User: The target is the ferredoxin subunit of the naphthalene 1,2-dioxygenase system from Pseudomonadota, and the binder is a nanobody.

Target sequence: MTTNWIDAAAQDDVPQDDVIGLAIAGRDIALYGVDGEVFATDNICTHGHARLCDGFLDGHEIECPLHQGKFDVRSGQPTCAPVTEALRSYPVKIVGGRVWLAFD

Starting nanobody: QLQLVETGGGLVKPGGSLRLSCVVSGFYRYIRILAWVRQAPGKELEWVSSIDLEEDITYYEDSVKGRFTISTDNAKNTLYLQMSSLKPEDTAVYYCARAKLPRLRFKYWGQGTQVTVSS

Backbone model:
């Protein structure tokens, strides 16, 4: 099985204790900076069409701006109603000051 | 790393004008909402004005409508607040901040710039 790593962003563009959204290989992706680490999920909330990058990040929990459901950014798992369906999360590595994501 | 640096504050007489600037370094292109907030002595933080850079819409707190104008120069990564017809009650430290939805919750702000309106 071959892992396809894609160069997503400069590490310096990922905010600390916050989230940005970007298009990578045709996907709408959220990147989170927490405690010096970078995490990645789909940017679209599974409950509605809101972008998670517009929401408030508190620790490892991202709040959807539409109905305030929450997800753990490390795993994509729901942590607060009304969301019940997990976000897809993606492996991340930092190489040469760049954030790389693995898809499929 | 995001840095927000406010300048342009000072001492001004009632009825005067000031222009505040906020230079944003870091990930400016990913920011959707920028805001001005202020804190008067002994008071809580108060939202003043915000701009949604994606929708290109500006918002103002009622007491400043018609007197303050928020704007940006995106080529210079700079947010402005043009203040006119200043009143003693506008005396505060003014901060620029990145805001999040829903409602204006703030993630980052600068060191602030002091505005004092006094005879």
């Amino acid at each position: 099985m071959t892992t396809n790593w894609i160069d997503a962003a400069a590490q310096d563009d990922v905010p600390q204790d916050d989230v940005i959204g970007l298009a990578i290989a045709g996907r709408d992706i959220a990147l989170y900076g927490v405690d010096g680490e970078v995490f990645a999920t789909d940017n679209i909330c599974t409950h509605g069409h809101a972008r998670l990058c517009d929401g408030f990040l508190d620790g490892h929990e991202i709040e959807c701006p539409l109905h305030q459901g929450k997800f753990d950014v490390r795993s994509g798992q729901p942590t607060c109603a009304p969301v019940t369906e997990a976000l897809r999360s993606y492996p991340v590595k930092i190489v040469g000051g760049r954030v790389w994501l693995a898809f499929d | 790393q995001l840095q927000l640096v406010e300048t342009g504050g000072g001492l001004v007489k009632p009825g005067g004008s000031l222009r505040l600037s906020c230079v944003v370094s870091g990930f400016y292109r990913y920011i959707r909402i920028l805001a001005w907030v202020r804190q008067a002595p002994g008071k809580e933080l108060e939202w003043v004005s915000s701009i949604d850079l994606e929708e290109d819409i500006t918002y103002y707190e009622d007491s400043v409508k018609g007197r303050f104008t928020i704007s940006t120069d995106n080529a210079k990564n700079t947010l402005y607040l043009q203040m006119s017809s200043l009143k003693p009650e506008d005396t505060a430290v003014y901060y620029c901040a990145r805001a999040k939805l829903p409602r204006l919750r703030f993630k980052y702000w600068g060191q602030g710039t002091q505005v004092t309106v006094s005879s």

Where do they meet?

Reply: The nanobody covers a surface that includes target residues Gln11 to Leu22, Cys53 to Leu57, Glu63, Pro65 and Gln68. All structures and outcomes here are computed, with no experiment behind them. Numbering is sequential along each chain, not by an antibody scheme.

User: Does binding get worse or better with Phe27Ile plus Ile57Glu?

Reply: Better, the predictions say, so both carry forward. In CDR1, Ile27 still rests against target Asp13 and Pro15 but no longer reaches Ile20, while binder Gln1 gains a backbone hydrogen bond with target Asp12. Position 57, in CDR2, makes no lasting contact either way. Neither mutation can be credited alone.

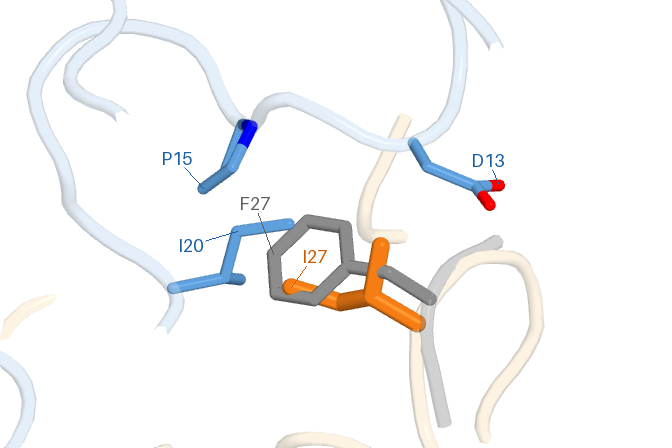
Phe27Ile, with the old side chain gray, the new one orange, and target Asp13, Pro15 and Ile20 blue. Only one of the repeated predictions is pictured each time, with dashes for its possible hydrogen bonds; some don't hold up in repeat predictions, and the text doesn't count them.

User: Compared with the best design so far, has Arg105Gly improved binding?

Reply: No, predicted binding declines sharply. Arg105, in CDR3, lies against target Phe56 and forms a salt bridge with target Glu63. Glycine has no side chain for either job, and the variant cannot be placed reliably.

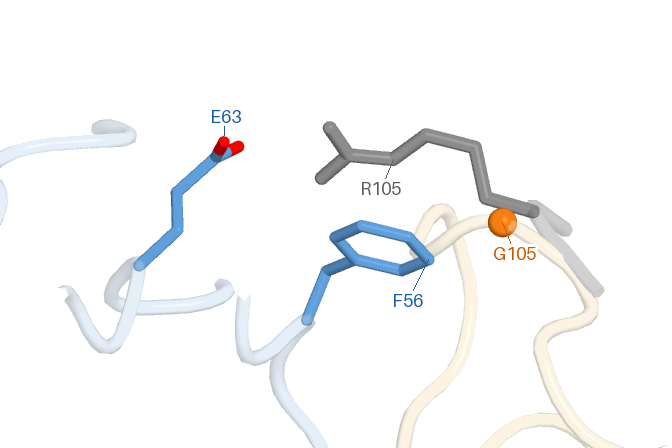
Arg105Gly overlaid on the earlier design's pose, with target Phe56 and Glu63.

User: Give me a call on Tyr30Lys: keep, cut or indifferent?

Reply: Cut; modelled binding is far worse. The CDR1 tyrosine sits against target Asp13 and Ile20, whereas lysine finds no stable partner. Binder Arg29 also loses its salt bridge to target Asp13, and binder Gln1 its hydrogen bonds to target Val14 and Gln16.

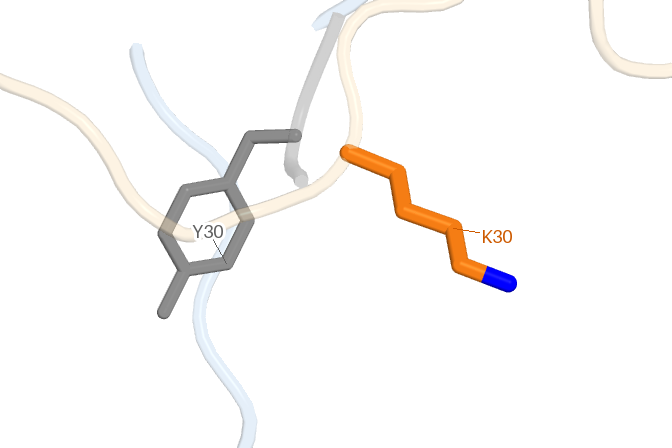
Tyr30Lys, with the old binder overlaid on the new pose.

User: Would you expect Lys107Tyr to help engage the target?

Reply: No, I expect it to hinder badly. Lys107, in CDR3, hydrogen-bonds to the target backbone at Asp17 and Leu57 and touches target Asp18 and Phe56. With tyrosine, no dependable pose emerges, perhaps because this acidic spot suits a slender, positive side chain.

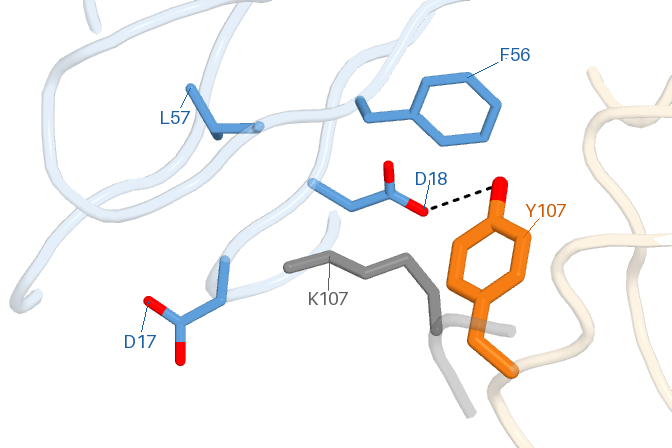
Lys107Tyr with target Asp17, Asp18, Phe56 and Leu57.

User: Does Arg98Tyr improve binding, or is it a liability?

Reply: It's a predicted liability. Arg98, in CDR3, forms a salt bridge with target Asp18 and a hydrogen bond to the backbone of target Val19. The neutral tyrosine only leans on Asp18, and binder Gln1 loses its hydrogen bonds too.

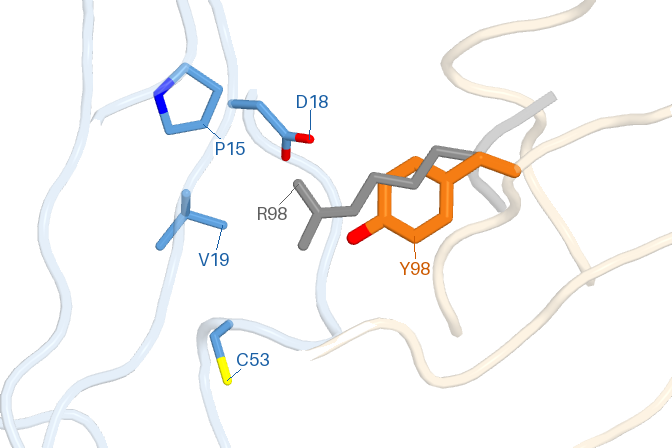
Arg98Tyr with target Pro15, Asp18, Val19 and Cys53.

User: Does Arg105Asn outperform the best design so far?

Reply: No, it is predicted to underperform badly, with no trustworthy pose. Asparagine is polar but short and uncharged, so, like glycine, it probably cannot replace arginine against target Phe56 and Glu63.

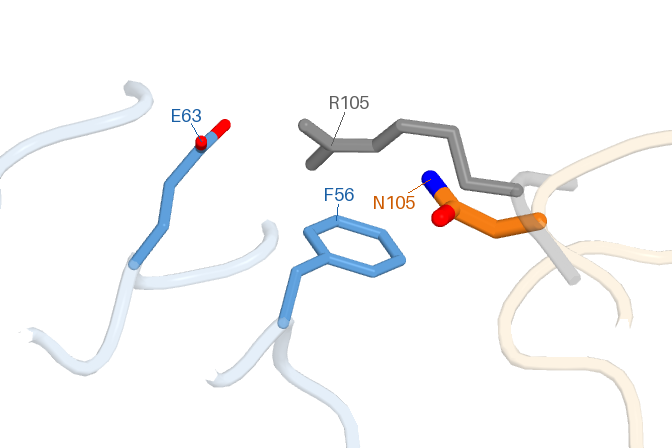
Arg105Asn with target Phe56 and Glu63.

User: Is binding worse or better with Lys100His, Arg105Met and Lys107Phe together?

Reply: Much worse, by prediction, and the pose is uncertain. Lys100, in CDR3, pairs with target Asp18, hydrogen-bonds to the target backbone at Cys53 and Gly55, and lies against target Phe56. Stripping positive charge from all three positions plausibly matters, though their shares cannot be separated.

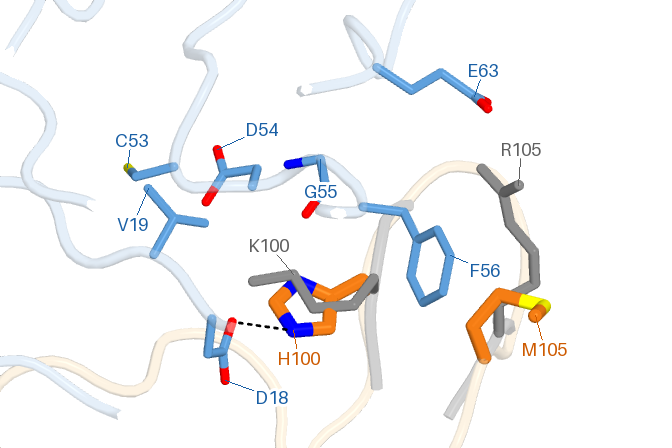
Lys100His and Arg105Met with target residues including Asp18, Gly55, Phe56 and Glu63.

User: Has Tyr108Lys improved binding over the best design so far?

Reply: Yes, predicted binding improves, and the mutation carries forward. The tyrosine, at the end of CDR3, touches target Asp18 and hydrogen-bonds to the backbone of target Gln16. Lysine holds no steady contact, but binder Lys107 now settles against target Asp17. Extra positive charge near an acidic surface may help.

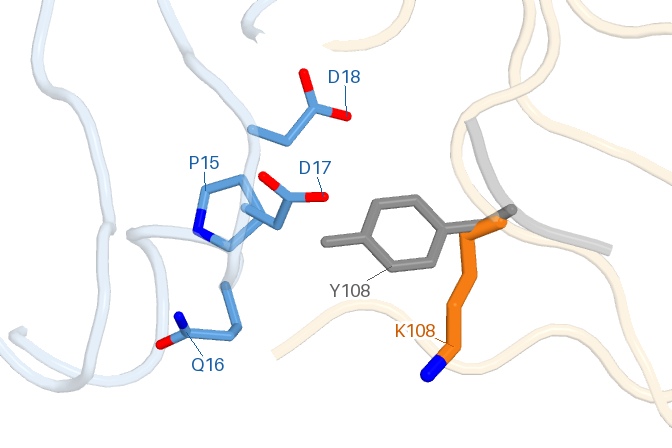
Tyr108Lys with target Pro15, Gln16, Asp17 and Asp18.

User: Keep, cut or indifferent on Lys100Asp plus Leu101Phe?

Reply: Cut; computed binding worsens greatly. Asp100 still touches target Gly55 and Phe56 but loses the Asp18 salt bridge and Cys53 hydrogen bond. Its neighbour Phe101 keeps the backbone hydrogen bond with target Asp54 and adds packing there. Charge reversal is the likelier cause, though it isn't isolated.

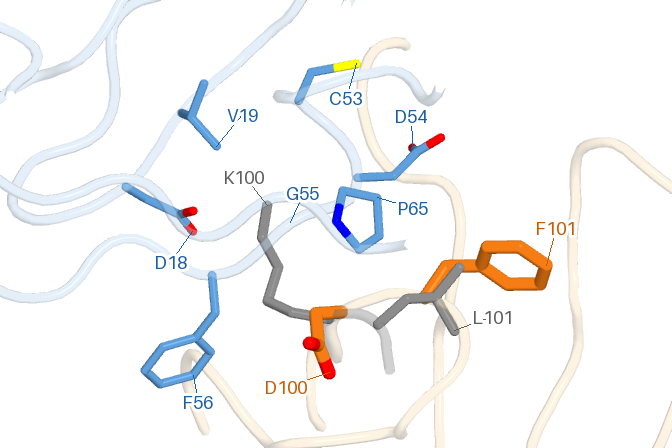
Lys100Asp and Leu101Phe with target residues including Asp18, Asp54 and Phe56.

User: Should Arg32Asn help the binder engage?

Reply: No, it is expected to hinder strongly. This CDR1 position trades a salt bridge with target Asp54 for a hydrogen bond. A like-charge approach to target Arg51 also disappears, but the salt bridge apparently matters more.

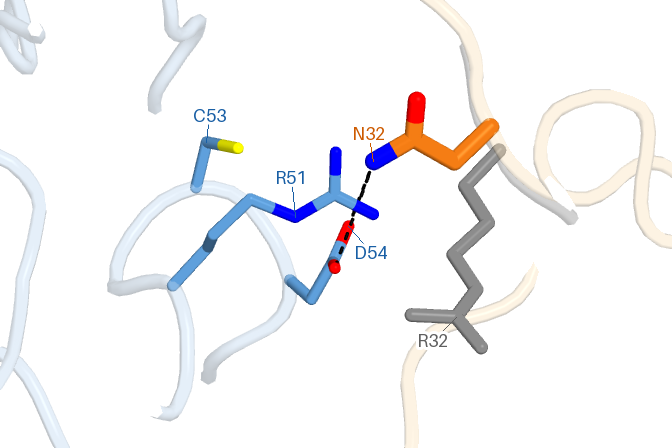
Arg32Asn with target Arg51, Cys53 and Asp54.

User: Is Glu54Ser plus Lys107Arg an improvement or a liability?

Reply: A serious liability in the predictions. In CDR2, serine gives up the glutamate's salt bridge to target Arg51. Arg107 stays positive, yet retains only the hydrogen bond to target Asp17's backbone. Shape may matter alongside charge, although either mutation could explain the decline.

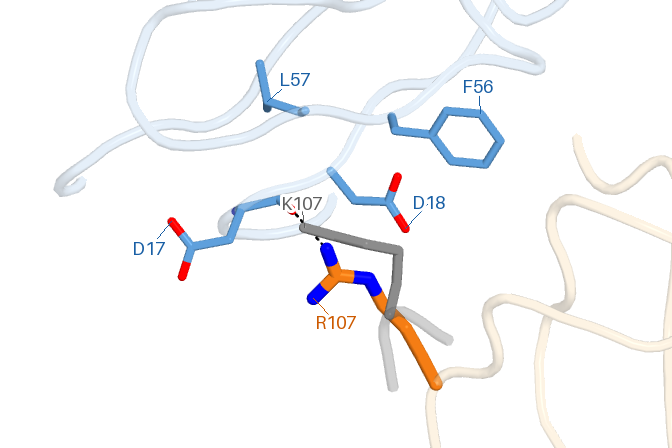
Lys107Arg with target Asp17, Asp18, Phe56 and Leu57.

User: Does Glu54Tyr plus Pro102Gly outperform the best design so far?

Reply: No, they are predicted to perform alike, so neither mutation is kept. Tyr54 only grazes target Arg51, and Gly102, in CDR3, loses most of proline's contact with target Pro65 and Gln68. New contacts, including a salt bridge from binder Arg103 to target Glu63, may compensate.

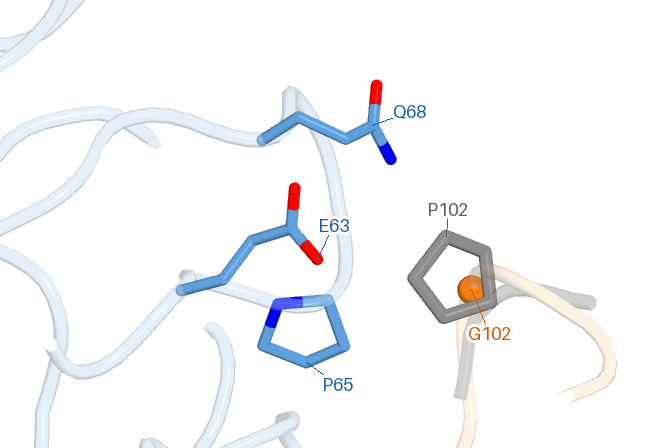
Pro102Gly with target Glu63, Pro65 and Gln68.

User: Does binding get worse or better with Tyr28Phe, Ile33Leu and Phe106Leu?

Reply: Better, as modelled, and all three carry forward. Before and after, CDR1 positions 28 and 33 make no sustained target contact, and CDR3 position 106 merely brushes target Phe56. The contacts don't explain this gain.

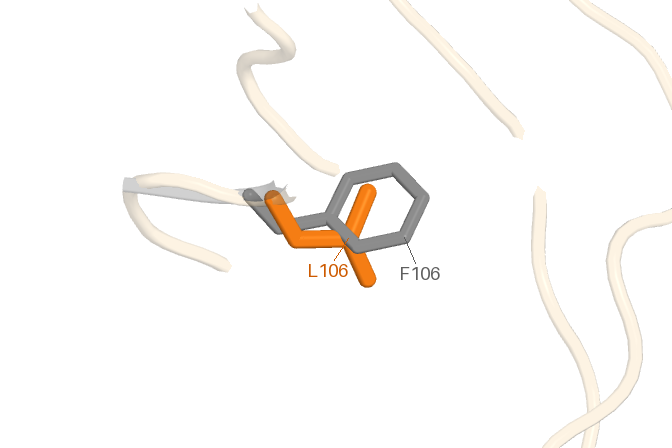
Phe106Leu, with no target residue near enough to draw.

User: Has Tyr30Asn plus Leu101Met improved on that design?

Reply: No, predicted binding falls steeply. Asn30 still touches target Ile20 and adds a hydrogen bond to target Gly21's backbone, but both it and binder Arg29 lose target Asp13. Met101 preserves the backbone bond with target Asp54, so suspicion falls more on the missing ring.

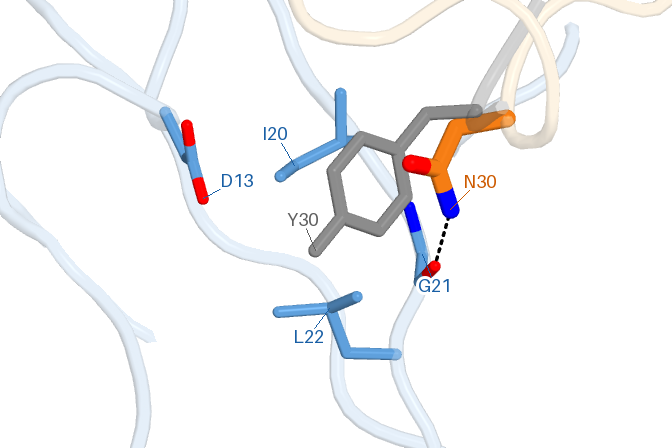
Tyr30Asn with target Asp13, Ile20, Gly21 and Leu22.

User: What's your call on Ile27Phe plus Lys107His?

Reply: Cut; predicted binding is much worse. Phe27 swaps target Asp13 for Ile20. His107 stays against target Asp18 and Phe56 but loses lysine's hydrogen bonds and its salt bridge to target Asp17, as might happen with a shorter, mostly neutral side chain. Binder Gln1 and Arg98 also lose hydrogen bonds.

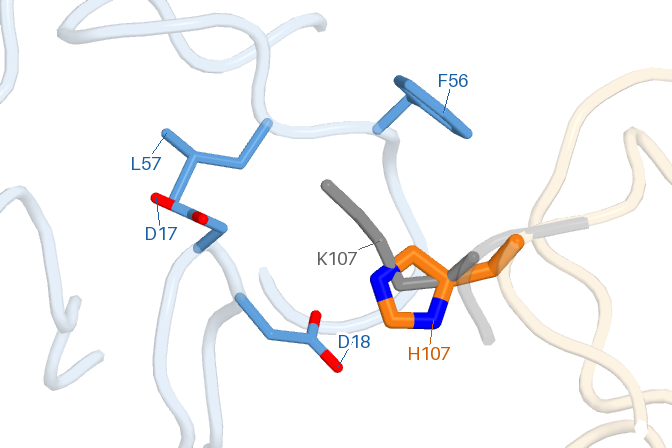
Lys107His with target Asp17, Asp18, Phe56 and Leu57.

User: Would you expect Tyr30Phe plus Pro102Arg to help?

Reply: No, I expect it to hinder considerably. Phe30 keeps tyrosine's contacts with target Asp13 and Ile20, while position 102 shifts from target Pro65 to Gln68. Binder Lys100 loses target Phe56, and binder Lys107 its salt bridge to target Asp17. The damage may be indirect, from either mutation.

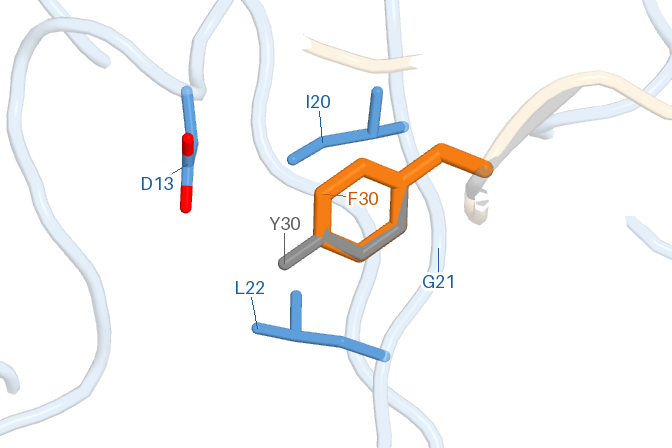
Tyr30Phe with target Asp13, Ile20, Gly21 and Leu22.

User: Does Ile27Phe plus Leu101Gly improve binding, or is it a liability?

Reply: It's a large predicted liability. Phe27 again trades target Asp13 for Ile20, and binder Gln1 loses its backbone bond with target Asp12. Gly101 drops the backbone bond with target Asp54, perhaps because glycine loosens the loop.

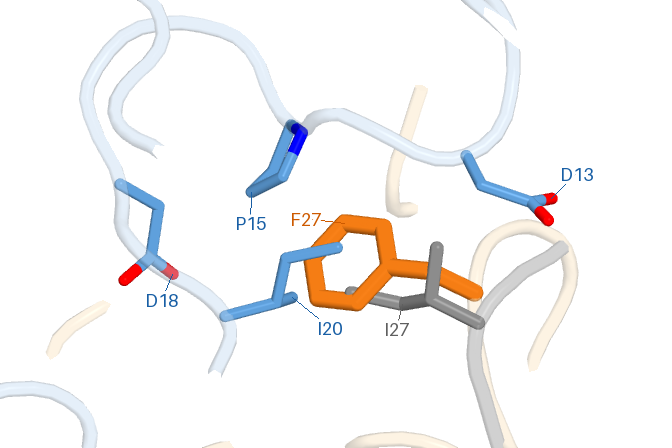
Ile27Phe with target Asp13, Pro15, Asp18 and Ile20.

User: Which design is best overall?

Reply: The one carrying Phe27Ile, Tyr28Phe, Ile33Leu, Ile57Glu, Phe106Leu and Tyr108Lys. It is predicted to bind far better than the start, with a confidently modelled interface.

Final sequence: QLQLVETGGGLVKPGGSLRLSCVVSGIFRYIRLLAWVRQAPGKELEWVSSIDLEEDETYYEDSVKGRFTISTDNAKNTLYLQMSSLKPEDTAVYYCARAKLPRLRLKKWGQGTQVTVSS

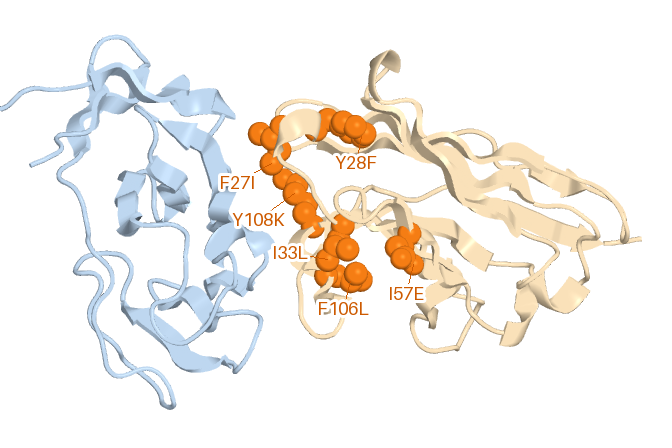
The final complex, with the target pale blue, the binder pale orange and the changed side chains as orange spheres.

User: What does this target want from a binder?

Reply: The predictions favor long, positive side chains facing the target's acids: binder Arg29 at Asp13, Arg32 at Asp54, Arg98 and Lys100 at Asp18, Arg105 at Glu63, and Lys107 at Asp17. Binder Lys100, Arg105 and Lys107 also lie against target Phe56, so their length probably counts too.

Around these, they favor binder Ile27 and Tyr30 covering target Asp13, Pro15 and Ile20, and backbone hydrogen bonds from binder Gln1 and Leu101. Each improved variant includes changes at positions left without steady contact, so those deserve exploring. The predictions argue against neutralizing or reversing the paired positive charges, replacing Tyr30 with lysine and, less certainly, using arginine at 107 or glycine at 101.